A proline sits where a loop runs into a helix on the ImmA/IrrE family metallo-endopeptidase from Sporomusaceae, with hydrophobic and charged side chains around it. This site is our target, and the binder is an antibody Fv. Every structure and every effect on binding described here is a computed prediction, not a measurement.

Target sequence: MNIPLRIRNLIKRHDTNDPYKIAKELGITVLAVELPERTYGIFKRVLGRKYVLVNDSLPEGIQRFIVAHELGHFLMHPGYSYYRMENRGYYASTKKEEEADQFALLLLKNNM

Starting binder: VH: QVQLVQSGSELKKPGASVRISCKASGYTSTNSNVNWVRQAPGQGLEWMGWIKTKTGKPTYAQAFTGRFVFSLDTSVNTAYLQINSLEAGDTAVYYCAREPGGKTAAASYWGQGTLVTVSS VL: QSALTQPPSASGSPGQSVTISCTGTSSNRLAILLVSWYQQHPGSAPKLIIYEVFNRPSGVPDRFSGSKSGNTASLTVSGLQAEDEADYYCSSFANVKKMVFGGGTKLTVL

Numbering is sequential along each chain rather than by an antibody scheme. At the start, that proline, target Pro59, meets heavy-chain Trp50 and light-chain Phe93, while light-chain Leu34 covers target Ile62 and Phe65 on the helix. Each mutant is made from and compared with the reference, the best design so far.

Does light-chain Y51G help, hurt or leave binding alone? The prediction is neutral. This framework tyrosine only grazes target Asn110, so glycine seems to give up little. The starting design remains the reference.

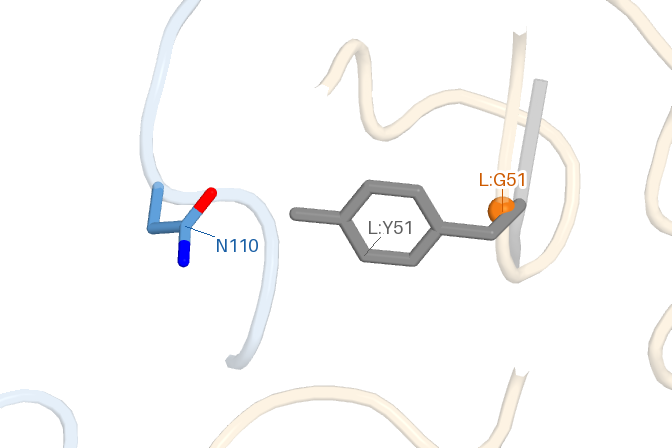
Light-chain Y51G beside target Asn110, with the old side chain gray, the new one orange and the target's residues blue. Here and below, any dashes link polar atoms that lie close in one sampled model; a bond that most other predictions lack is treated as absent in the text.

Is the binder weaker or stronger with heavy-chain G102I and light-chain Y51G? Neither, by prediction. In CDR-H3, isoleucine rests against target Glu60, which glycine only brushed, while light-chain Val53 loses target Leu105. These may offset each other, and neither change is kept.

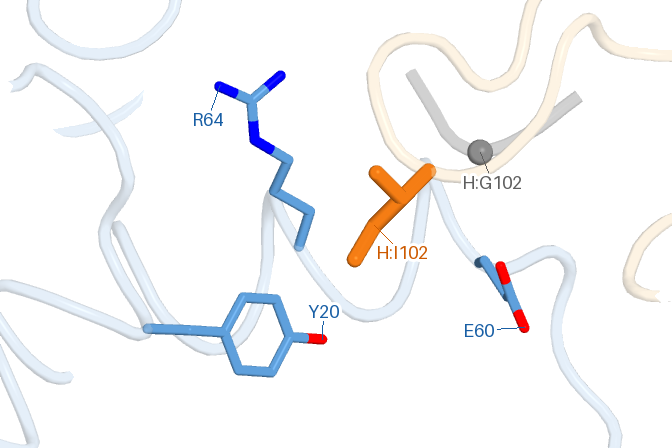
Heavy-chain G102I with target Tyr20, Glu60 and Arg64.

Does light-chain A31R make the binder bind better? Yes, predicted binding goes up. The CDR-L1 alanine had no lasting contact, whereas the long, positive arginine forms a salt bridge with target Asp101. The binder shifts, and light-chain Glu52 pairs with target Arg64, so matched charges probably explain the gain. This mutant becomes the reference.

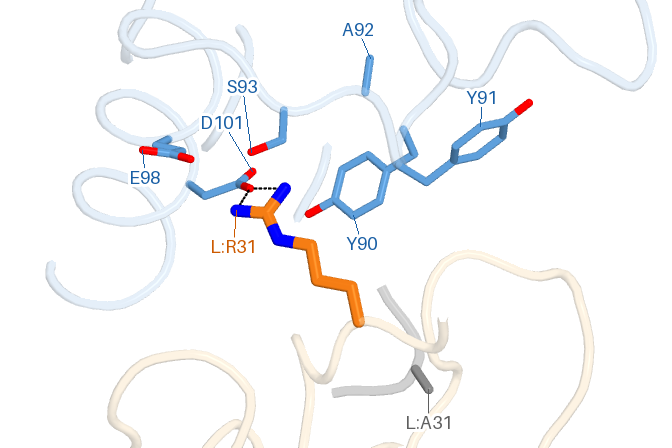
Light-chain A31R near target Glu98 and Asp101, with the old binder laid onto the new pose.

Does light-chain L34R cost us anything? Yes, a great deal of predicted binding is lost. Arginine lies against target Ile62 and Phe65 just as the CDR-L1 leucine did, but it brings a charge to a hydrophobic patch, which is probably costly. Light-chain Glu52 also loses its salt bridge. We keep the leucine.

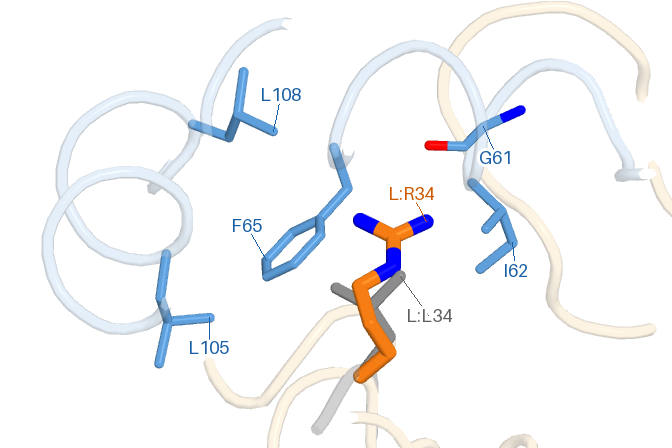
Light-chain L34R with target Ile62, Phe65, Leu105 and Leu108.

True or false: heavy-chain T30R with light-chain F54D would outperform the reference? False, it is predicted to do far worse. Heavy-chain position 30 has no stable contact either way. In CDR-L2, aspartate trades phenylalanine's packing against target Leu105 and Lys109 for a salt bridge to that lysine. The binder moves, breaking the light-chain Glu52 bridge and the hydrogen bonds from light-chain Asn55 to the target backbone. A new charge pair need not repay such losses, and the reference stands.

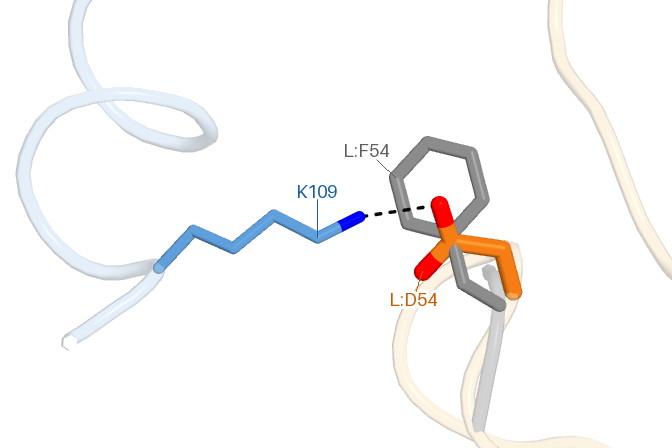
Light-chain F54D beside target Lys109, with the old binder laid onto the new pose.

True or false: the mutant with light-chain R31Y and L34Q binds less tightly than the reference? True, far less tightly in the prediction. Tyrosine gives up the bridge to target Asp101, and glutamine sets a polar group against target Ile62 and Phe65. Either could be responsible. In the shifted pose, light-chain Arg29 pairs with target Glu97 and Asp101 without rescuing the mutant, so both changes are dropped.

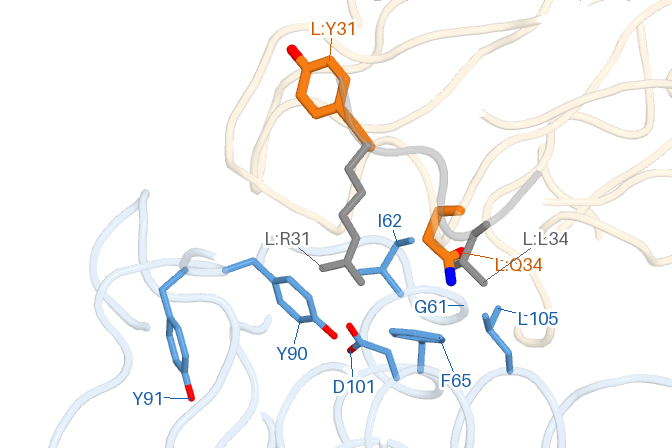
Light-chain L34Q and R31Y with target Ile62, Phe65 and Asp101.

How would you rate heavy-chain R98Y and E99R with light-chain R31K and L33Y: helpful, harmful or neutral? They are predicted to be very harmful. Heavy-chain position 98 stays off the target, while Arg99 loses glutamate's contact with target Pro59. Light-chain Lys31, though still positive, fails to hold target Asp101 as the binder moves. Light-chain Tyr33 gains packing against target Phe65, Asp101 and Leu105, but the effects cannot be separated, and nothing is kept.

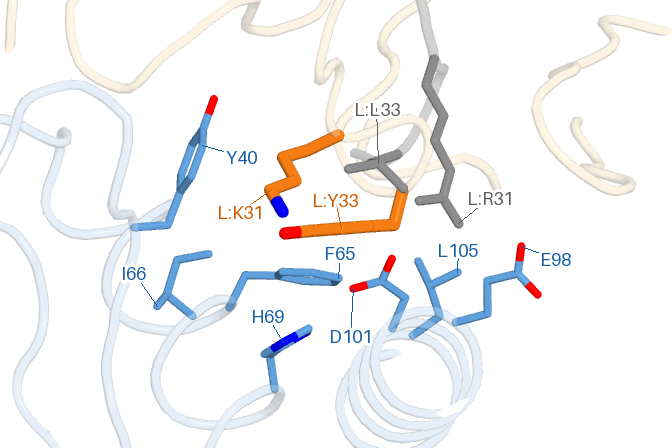
Light-chain L33Y and R31K with target Phe65, Asp101 and Leu105.

Weaker or stronger: the binder with heavy-chain N31H and E99R plus light-chain E52Q and F54R? Much weaker, by prediction. Histidine gains a hydrogen bond to target Glu60, but heavy-chain Arg99 again leaves target Pro59. On the light chain, uncharged Gln52 cannot form the salt bridge to target Arg64, Arg54 only skims target Leu105, and Asn55 loses its hydrogen bonds in the altered pose. No single change can be blamed, and the reference holds.

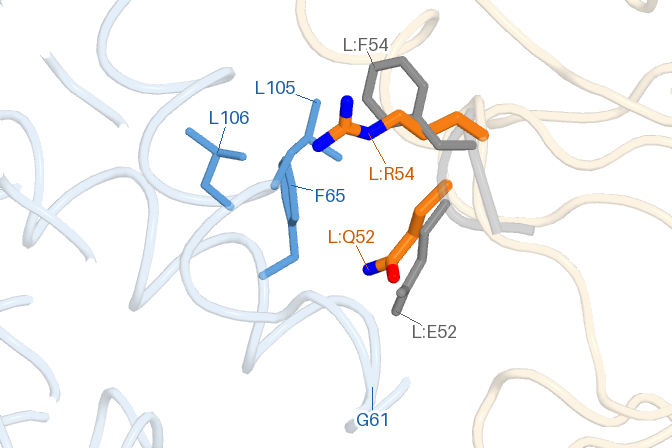
Light-chain E52Q and F54R near target Phe65 and Leu105, with the old binder laid onto the new pose.

Do heavy-chain T30E and light-chain F54I improve binding? No, modelled binding is far worse. Heavy-chain position 30 again makes no lasting contact. Isoleucine keeps target Lys109 but loses Leu105, and the binder resettles without the light-chain Glu52 bridge. This suggests that hydrophobicity alone cannot replace the broad aromatic ring. Neither change carries forward.

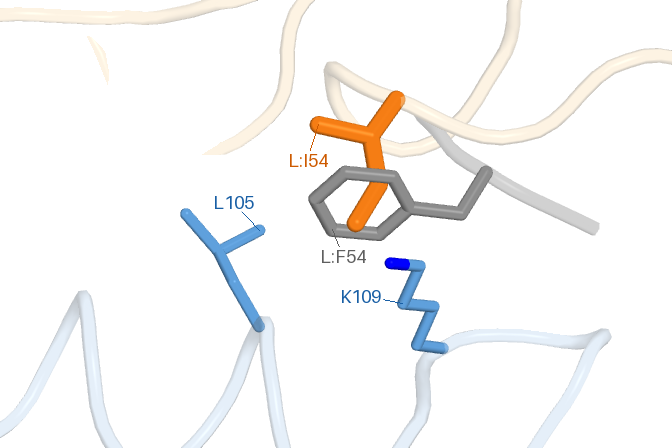
Light-chain F54I with target Leu105 and Lys109.

Do heavy-chain A105P and light-chain V96I cost us any binding? No, the mutant is predicted to gain. In CDR-L3, valine only brushed target Tyr40. The larger isoleucine nestles against target Glu37, Tyr40 and Leu58, and its backbone hydrogen-bonds to that tyrosine. Better filling is a plausible cause, although the CDR-H3 proline, with no stable contact, might help by stiffening its loop. Both changes enter the reference.

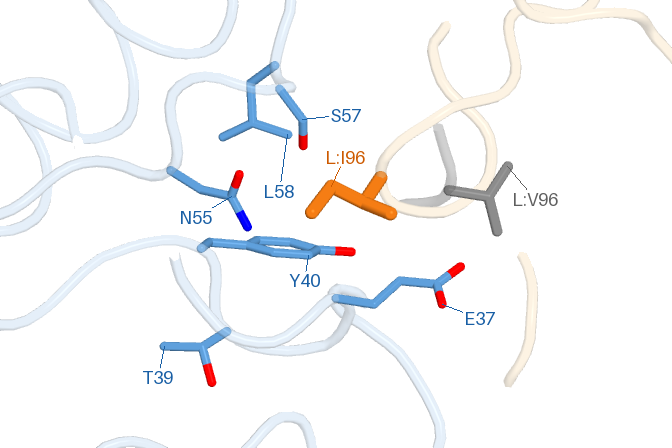
Light-chain V96I with target Glu37, Tyr40 and Leu58.

True or false: light-chain E52Y would outperform the reference? False, it is predicted to fall far short. Tyrosine leans on target Phe65 in a shifted pose, surrendering glutamate's bridge to target Arg64 and its contact with Leu108. This lone change is our clearest evidence that the charge pair matters, and glutamate stays.

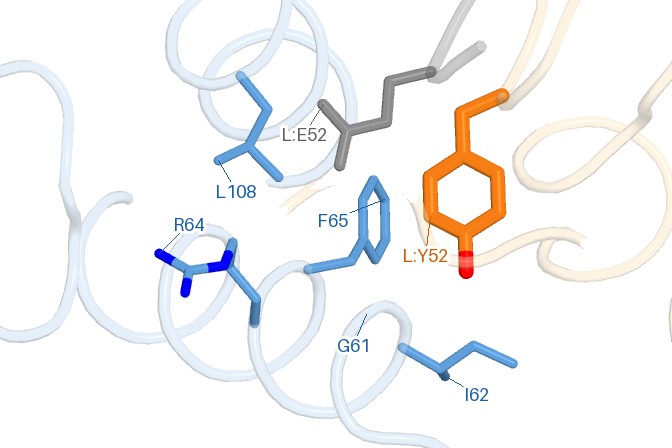
Light-chain E52Y with target Arg64, Phe65 and Leu108.

True or false: heavy-chain S32H with light-chain E52Y binds less tightly than the reference? True, predicted binding falls. The CDR-H1 histidine loses serine's faint contact with target Glu60. Tyrosine now hydrogen-bonds to the backbone of target Gly61, apparently an inadequate substitute for the salt bridge. The reference is unchanged.

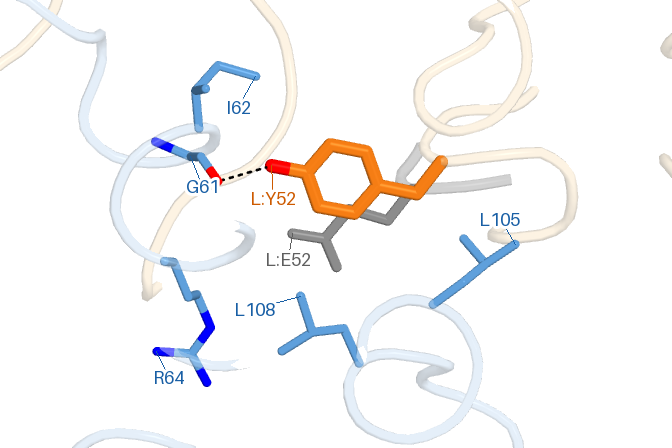
Light-chain E52Y with target Gly61, Arg64 and Leu108.

Does heavy-chain N31S help, hurt or make no difference? It is computed to be about neutral. Serine in CDR-H1 touches and hydrogen-bonds to target Glu60, which asparagine hardly reached. Perhaps that bond merely replaces one with water. The change is not adopted here.

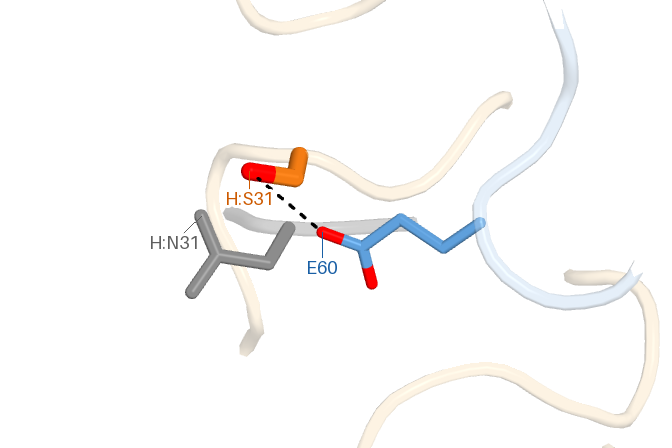
Heavy-chain N31S beside target Glu60.

Is the binder weaker or stronger with heavy-chain N33F? Neither, as modelled. Asparagine in CDR-H1 only grazed target Pro59, whereas phenylalanine covers both Leu58 and Pro59. However, light-chain Ile96 loses its packing against target Tyr40, which may cancel the benefit. The reference stays as it is.

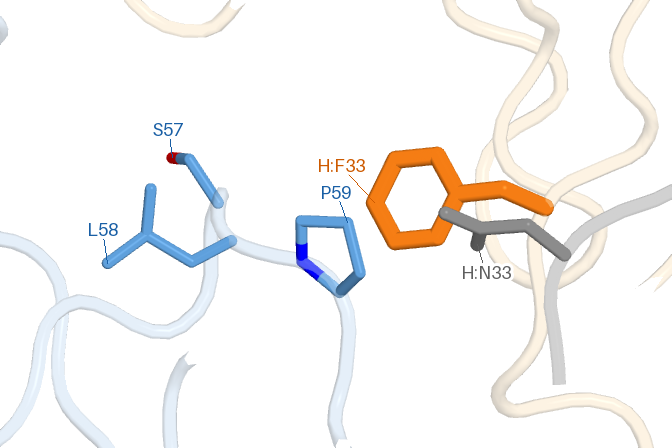
Heavy-chain N33F with target Ser57, Leu58 and Pro59.

Do heavy-chain E99L and light-chain F93T make the binder bind better? No, it is expected to bind worse. Both positions let go of target Pro59, although the CDR-L3 threonine retains target Ile62. Uncovering the proline may outweigh a new bridge from heavy-chain Lys52 to target Asp56. Both changes are discarded.

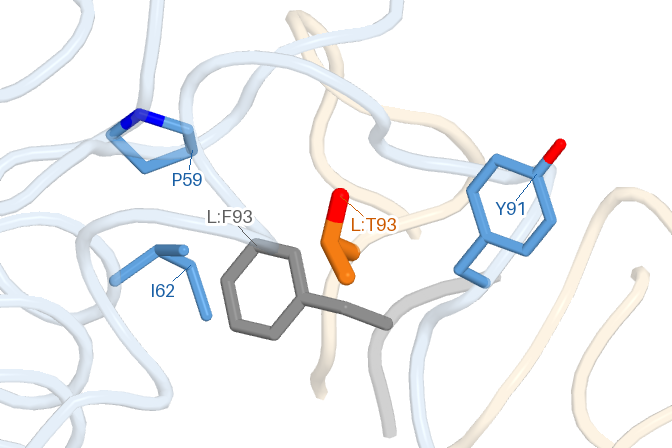
Light-chain F93T with target Pro59, Ile62 and Tyr91.

Do heavy-chain N31S, N33F, G102R and A106D cost us anything? No, together they gain predicted binding. On the heavy chain, Phe33 spans target Ser57, Leu58 and Pro59, while Arg102 lies against target Tyr20 and hydrogen-bonds through its own backbone to target Glu60. Heavy-chain Ser31 and Asp106 make no lasting contact, but Pro105 now meets target Arg64. Since N31S and N33F were each neutral alone, the CDR-H3 changes or the combination may be responsible. All four are kept.

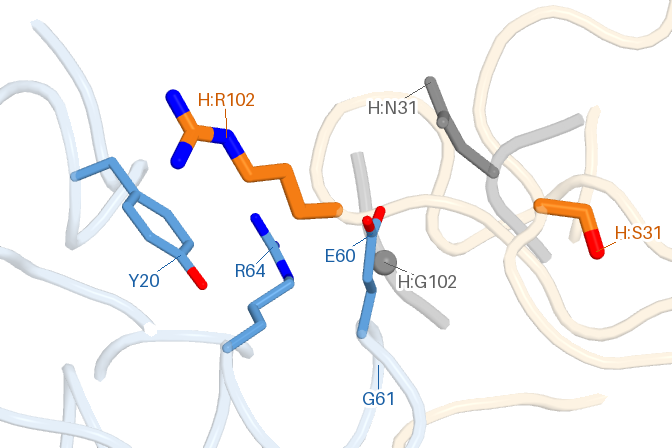
Heavy-chain G102R and N31S with target Tyr20, Glu60 and Arg64.

This mutant is the best overall, predicted to bind far better than the start. It carries light-chain A31R and V96I with heavy-chain N31S, N33F, G102R, A105P and A106D.

Final binder: VH: QVQLVQSGSELKKPGASVRISCKASGYTSTSSFVNWVRQAPGQGLEWMGWIKTKTGKPTYAQAFTGRFVFSLDTSVNTAYLQINSLEAGDTAVYYCAREPGRKTPDASYWGQGTLVTVSS VL: QSALTQPPSASGSPGQSVTISCTGTSSNRLRILLVSWYQQHPGSAPKLIIYEVFNRPSGVPDRFSGSKSGNTASLTVSGLQAEDEADYYCSSFANIKKMVFGGGTKLTVL

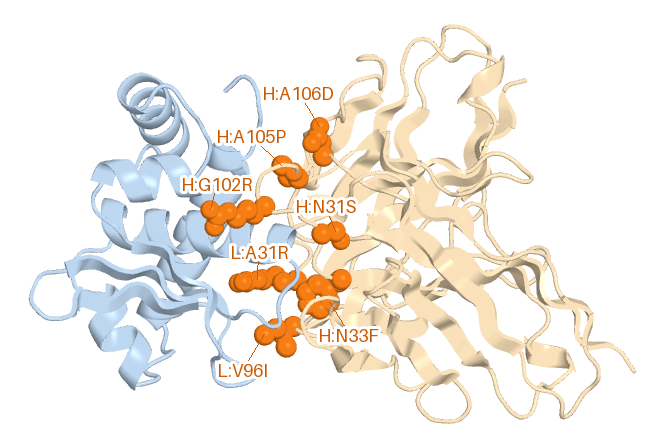
The whole final complex, with the target pale blue, the binder pale orange and the side chains that differ from the start as orange spheres.

What does this target want, then? The predictions favor hydrophobic packing flanked by matched charges. On the light chain, that means arginine at 31 for target Asp101, glutamate at 52 for target Arg64, and nonpolar leucine at 34 over target Ile62 and Phe65. Each is supported by a change made alone.

Less certainly, because the changes came in groups, they favor an aromatic ring at light-chain 54 against target Leu105 and Lys109, isoleucine at light-chain 96, and arginine at heavy-chain 102 beside target Tyr20. They also favor keeping target Pro59 enclosed by light-chain Phe93 and heavy-chain Phe33, Trp50 and Glu99. They disfavor putting charge at light-chain 34, uncovering the proline, and accepting a new contact at the price of the salt bridge to target Arg64.